Designing a nanobody against a gammaproteobacterial glutaredoxin family protein

The most distinctive residue of this site is a cysteine near the start of a helix, the second in the Cys-x-x-Cys motif typical of glutaredoxins. The target was a glutaredoxin family protein from Gammaproteobacteria, and the binder was a nanobody, numbered here sequentially along its chain.

Target sequence: MYPKFYVYSKRGCHLCEELIEQLIEFLNSRAKIEIIDIESSKDLLNKYHADIPVVTFNDKEIFKHFFNKDITEQVLESFNQ

Starting nanobody: QVQLVESGGGLVQPGGSLRLSCAASGFTDTIFAMGWFRQDPGKEREFVAALSWFFGRTAYADSVKGRFTISRDNAKNTLYLQMNNPKPEDTAVYYCARSDSLTRLARPELYDYWGQGTQVTVSS

Folding the sequences together gives this model.
């Protein structure tokens, strides 16, 4: 079973794209990443509008705005145990 | 079953225009890039243009900048290449390709899925 990270984003968000690029490179196929488009619902937009990019795992925010290598590694290690 | 299907190739006069389409099906991932490459027989595939699907960031080969425009229609899951003011050296088989990466989009080895190609011939 693959671990899965969600990244809350919107079109035109350059910070979001940069974070996702770093996350893809770090994960090196060890996990799946899925974009959640916050413009797809009013609830998501209201909740995340000012905070994107936000990265979640198992429905918990693990970091936001900038890629966090240490937290990502910790999540992967905990999942594999 | 994943599939990329190009269409819209054919004969075009220099200075005219042609629009290529690439319909994608069977893909489920939300993070990907798509691009256009071209190839003459016996040569390596040459980068033409690419975009990151969700974010819309584009890249173009220097030889086509200002003449070709890459775009997409998210609802139809279709990639386009608008070829304006084509030149005889643009004659090639054009391939649609898809990568699960968002970086180094001009490198054909980073593309995992390829269409069968569509011929574009620019007459004199």

That cysteine, Cys16, shares its helix with Glu17, Ile20, Glu21, Ile24 and Glu25. Nearby lie a strand carrying Lys32 through Asp37 and a loop carrying Lys10 and Arg11. All structures and effects on binding described here were computed, and none was measured.

Trial 1. F54L replaced a CDR2 phenylalanine that lay against the target's Ser9, Lys10, Arg11, Ile35 and Asp37. The binder bearing it was predicted to underperform the starting design, and the edit was dropped. No reliable pose emerged, suggesting that leucine could not stand in for the broad, flat ring.

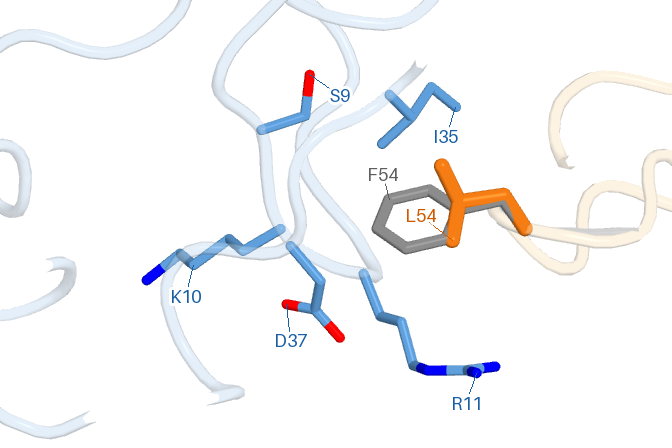
F54L laid onto the earlier pose near the target's Ser9, Lys10, Arg11, Ile35 and Asp37, with the old side chain gray, the new one orange and target residues blue. The close-ups each come from a single predicted structure, whose polar contacts are dashed; the discussion ignores those that don't recur across predictions.

Trial 2. S52N changed a CDR2 serine that only grazed the target's Glu17. The variant's predicted affinity stayed about level with the start, which was retained. Asparagine grazed Glu17 too, while the binder's Ile31 gained the target's Ile24 and its Phe55 lost Ile35. Position 52 seemed peripheral.

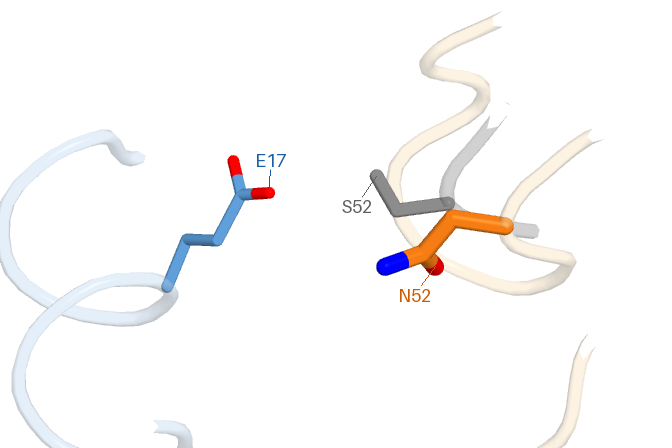
S52N beside the target's Glu17.

Trial 3. T30S altered a CDR1 threonine hydrogen-bonded to the backbone of the target's Ile35, and R104K a CDR3 arginine with no lasting contact. Together they increased predicted affinity and were carried forward. Ser30 merely brushed Ile33, Glu34 and Ile35, Lys104 stayed free, and the binder's Phe55 picked up Ser9. These contacts hardly explain the gain.

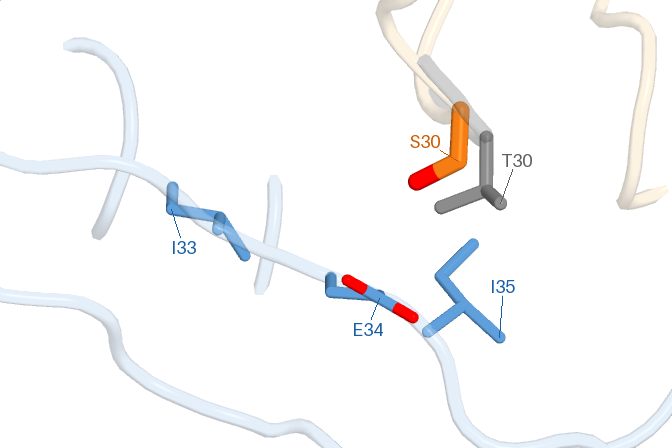
T30S beside the target's Ile33, Glu34 and Ile35.

Trial 4. F54S removed the ring from its site around the target's Arg11 and Ile35, while D100E lengthened a CDR3 aspartate that skimmed Ile24. This binder was predicted to fall far short of the best design so far and was discarded. It had no dependable pose. Given trial 1, losing the ring was the likelier cause, though D100E may have contributed.

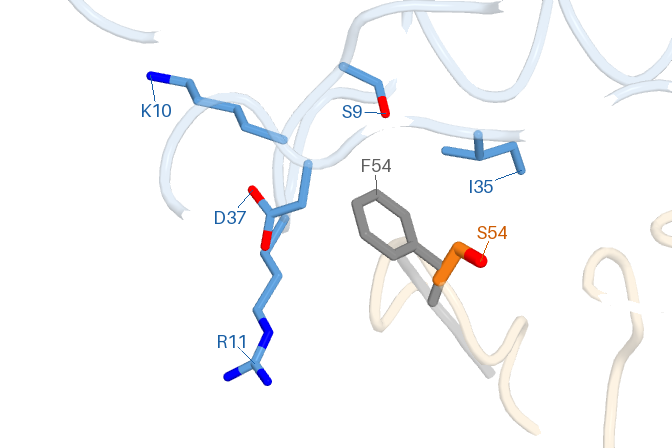
F54S with the target's Ser9, Lys10, Arg11, Ile35 and Asp37.

Trial 5. F32L changed a CDR1 phenylalanine that made no consistent target contact. Predicted affinity rose above the best design so far, and the edit was kept. Leu32 settled against the target's Ile35, and the binder's Leu102 gained Ile20 and Ile24, although its Ile31 lost Ile20, Ile33 and Ile35. The smaller side chain apparently let the loops repack over these isoleucines.

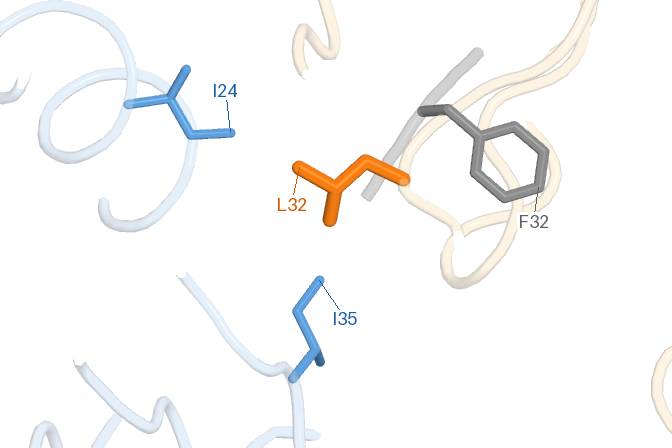
F32L with the target's Ile24 and Ile35.

Trial 6. L102I swapped a CDR3 leucine resting on the target's Ile20, Glu21 and Ile24 for its isomer. The change increased computed affinity and was adopted. Isoleucine touched the same residues, so the contacts give no explanation; its branching may simply have fitted the helix better.

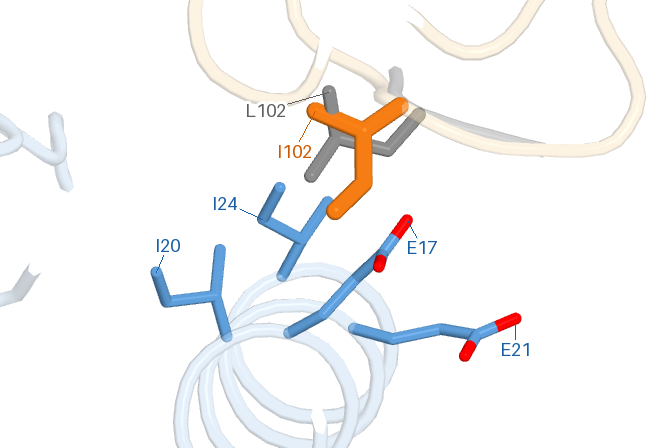
L102I against the target's Glu17, Ile20, Glu21 and Ile24.

Trial 7. D29K reversed the charge of a CDR1 aspartate salt-bridged to the target's Lys32, and K104E that of a lysine just reaching Glu25. The binder bearing both was predicted to underperform the best design so far by a wide margin and was set aside. No convincing pose was found. Each edit would put like charges together, so either could have been responsible.

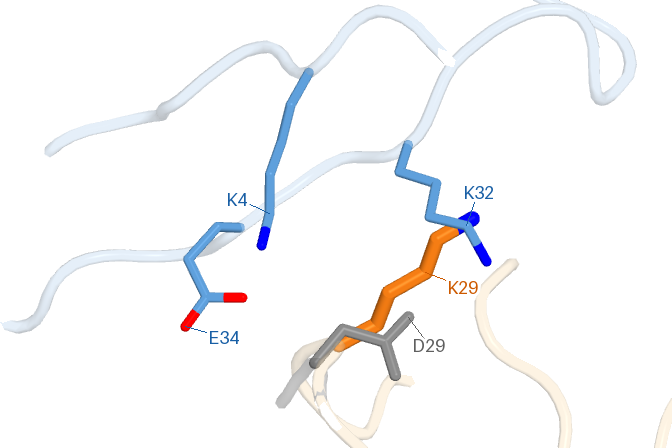
D29K laid onto the earlier pose, near the target's Lys4, Lys32 and Glu34.

Trial 8. L32V shortened the leucine on the target's Ile35, F54W enlarged the ring beside Arg11, and S101G trimmed a CDR3 serine that brushed Ile24. Predicted affinity sank far below the best design so far, and none was kept. The pose was uncertain. Crowding by tryptophan, lost packing and a looser CDR3 were all plausible causes.

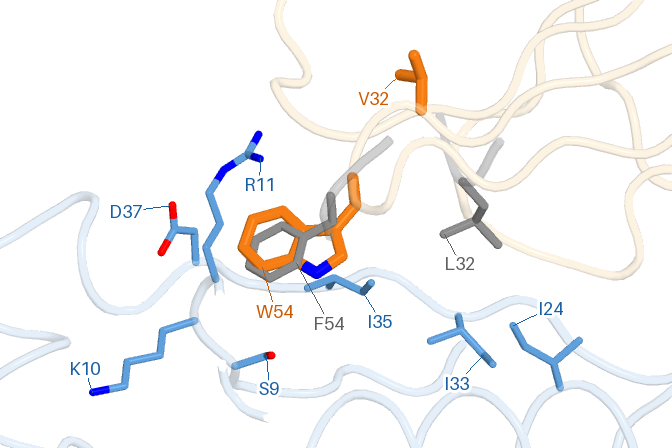
F54W and L32V with the target's Ser9, Lys10, Arg11, Ile24, Ile33, Ile35 and Asp37.

Trial 9. D29S neutralized the aspartate paired with the target's Lys32. The change decreased predicted affinity and was not retained. Serine made only glancing contact with the lysine, so the salt bridge was probably lost without compensation.

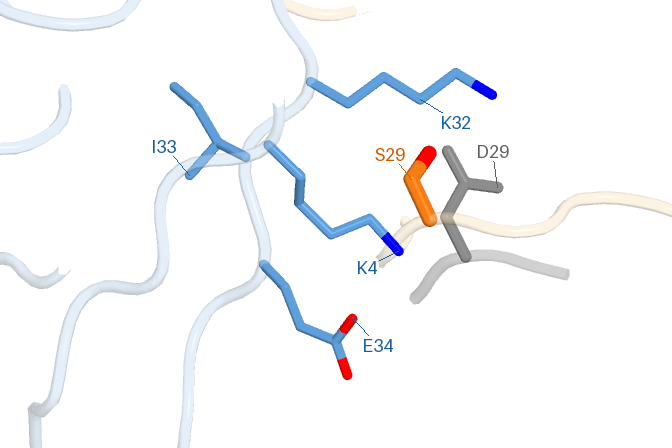
D29S near the target's Lys4, Lys32, Ile33 and Glu34.

Trial 10. I102V shortened the isoleucine on the target's Ile20, Glu21 and Ile24, and T103R replaced a CDR3 threonine lying on Glu21. This binder was predicted to underperform the best design so far and went no further. Val102 held only Glu21, and Arg103 lay against Glu25. The binder's Leu32 gained Ile24, but that perhaps did not make up for the packing lost at position 102.

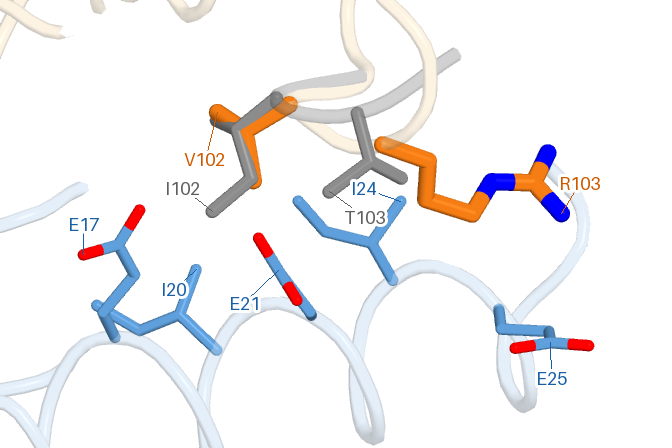
I102V and T103R with the target's Glu17, Ile20, Glu21, Ile24 and Glu25.

Trial 11. F54Y and F55Y added hydroxyls to the ring beside the target's Arg11 and to its neighbor on Cys16, Glu17 and Ile20, while I102T made the isoleucine on Ile20, Glu21 and Ile24 smaller and polar. Predicted affinity dropped far below the best design so far, and all were rejected. Tyr54 hydrogen-bonded to Asp37 and the Lys10 and Arg11 backbone, and Tyr55 to Ser9, but Thr102 scarcely reached Ile24. The new bonds probably could not repay lost packing and the cost of burying hydroxyls.

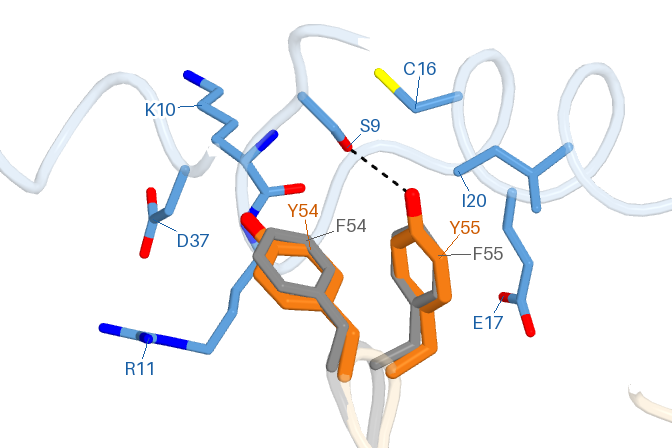
F54Y and F55Y with the target's Ser9, Lys10, Arg11, Cys16, Glu17, Ile20 and Asp37.

Trial 12. D29S removed the salt bridge to the target's Lys32, D100K reversed the charge skimming Ile24, and T103R replaced the threonine on Glu21. Together they greatly increased predicted affinity and were carried forward. Arg103 lay along Glu17 and Glu21, and Lys100 hydrogen-bonded to the target's Ser29. In CDR1, the binder's Ser29 packed against the target's Lys32, Thr28 bonded to Lys4 and Lys32, and Ser30 paired backbone to backbone with Ile33, while Leu32 left Ile35. A more positive CDR3 plausibly suited the acidic helix, but no edit can be credited individually: D29S and T103R had each appeared in a design predicted to be weaker.

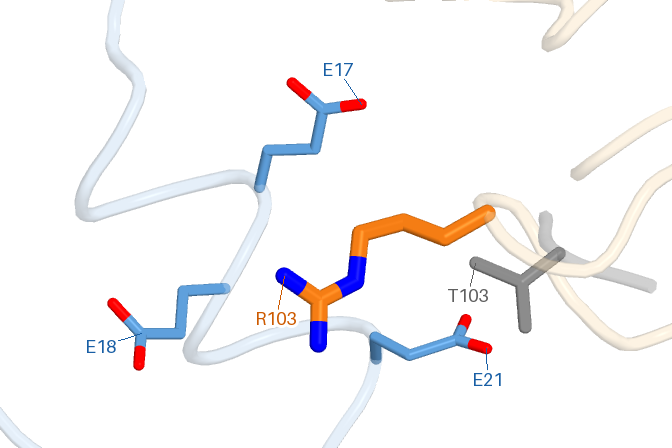
T103R with the target's Glu17, Glu18 and Glu21.

Trial 13. S29V replaced the binder's serine against the target's Lys32, and L32A truncated its leucine, by then resting on Ile24. The binder bearing them was predicted to underperform the best design so far and was dropped. Neither new residue held a contact. The binder's Ile31 returned to Ile33 and Ile35, while Thr28's bonds and Ser30's pairing with Ile33 vanished, suggesting that CDR1 had shifted.

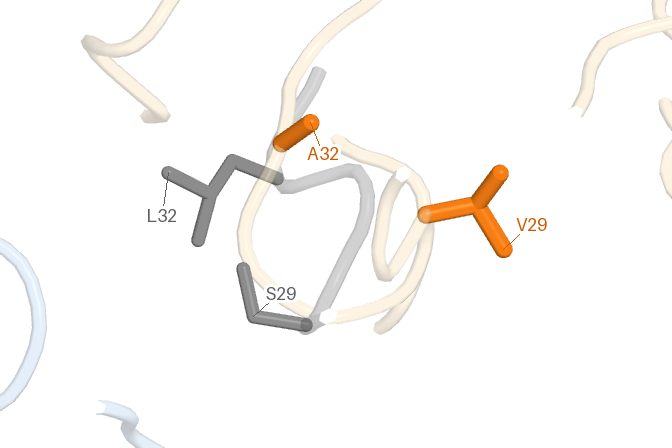
S29V and L32A, with the old binder laid onto the new pose and no target residue close enough to draw.

Trial 14. F54Y added a hydroxyl to the ring beside the target's Arg11, and S101V replaced a serine now hydrogen-bonded to Glu21. Predicted affinity slipped below the best design so far, and neither was kept. Tyr54 preserved the packing and added hydrogen bonds, but Val101 only brushed Ile24. Ile102's backbone bond to Glu21 and Lys104's salt bridge with Glu25 also disappeared, so a loosened CDR3 may have been the cost.

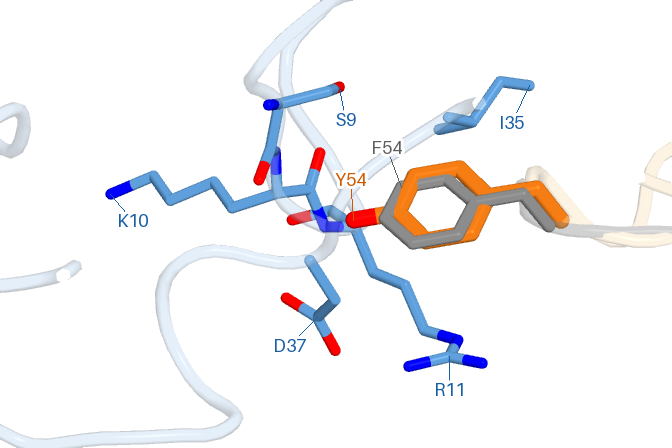
F54Y with the target's Ser9, Lys10, Arg11, Ile35 and Asp37.

Trial 15. S29A took the hydroxyl from the binder's serine against the target's Lys32, and F54Y again put one on the ring beside Arg11. The pair sharply decreased predicted affinity and was discarded. Tyr54 kept its packing, but Ala29 lost contact, Ser30 lost its bonds to Ile33 and Glu34, and Ile102 left Glu17. Serine at 29 may have supported the strand pairing, though the tyrosine could share the blame.

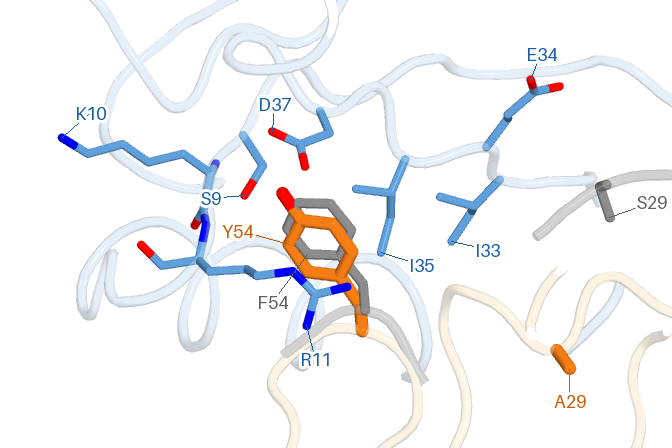
F54Y and S29A with the target's Ser9, Lys10, Arg11, Ile33, Glu34, Ile35 and Asp37.

Trial 16. T30S was reversed by S30T, at a serine hydrogen-bonded to the target's Ile33, Glu34 and Ile35. This binder was predicted to underperform the best design so far, and serine stayed. Thr30 gained packing on Glu34 and Ile35 and another bond to Glu34, but lost the backbone pairing with Ile33. Its methyl group probably kept the chains from aligning as closely.

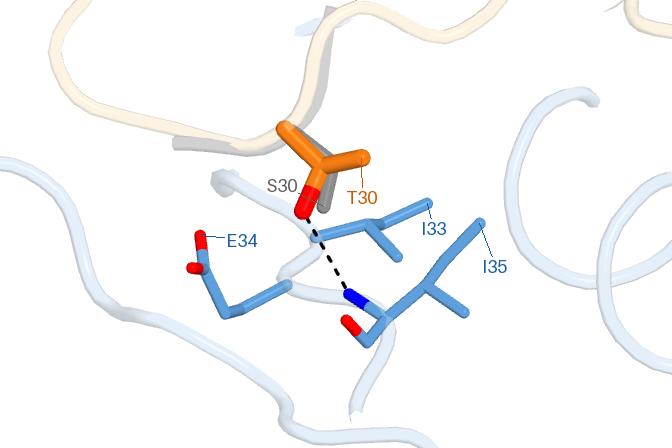
S30T beside the target's Ile33, Glu34 and Ile35.

The best design overall came from trial 12 and carried D29S, T30S, F32L, D100K, L102I, T103R and R104K. Its interface was confidently modelled, and it was predicted to bind far better than the start.

Final nanobody: QVQLVESGGGLVQPGGSLRLSCAASGFTSSILAMGWFRQDPGKEREFVAALSWFFGRTAYADSVKGRFTISRDNAKNTLYLQMNNPKPEDTAVYYCARSKSIRKLARPELYDYWGQGTQVTVSS

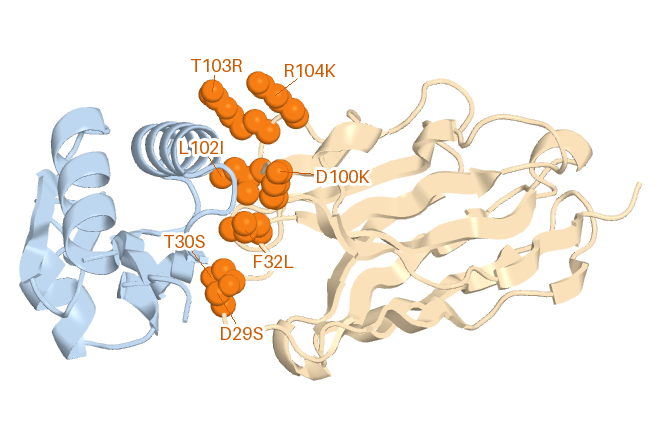
The final complex, with the target pale blue, the binder pale orange and side chains that differ from the start as orange spheres.

The predictions favored a hydrophobic center: the binder's Phe54 between the target's Arg11 loop and Ile35, Phe55 on Cys16 and Ile20, Leu32 on Ile24, and Ile102 across Ile20 and Ile24. Along the target's strand, they favored small polar residues in CDR1, with Thr28, Ser29 and Ser30 engaging Lys32 through Ile35. Toward the acidic helix, they favored hydrogen-bond donors and positive charge, with Ser101 at Glu21, Arg57 and Arg103 at Glu17, and Lys104 at Glu25, while Lys100 reached the target's Ser29.

The predictions argued against replacing Phe54, shrinking binder positions 32 or 102, placing like charges opposite the target's Lys32 or Glu25, and disturbing the backbone pairing at position 30, although much of that evidence came from combined edits. Extra hydrogen bonds did not rescue designs that lost packing or pairing elsewhere.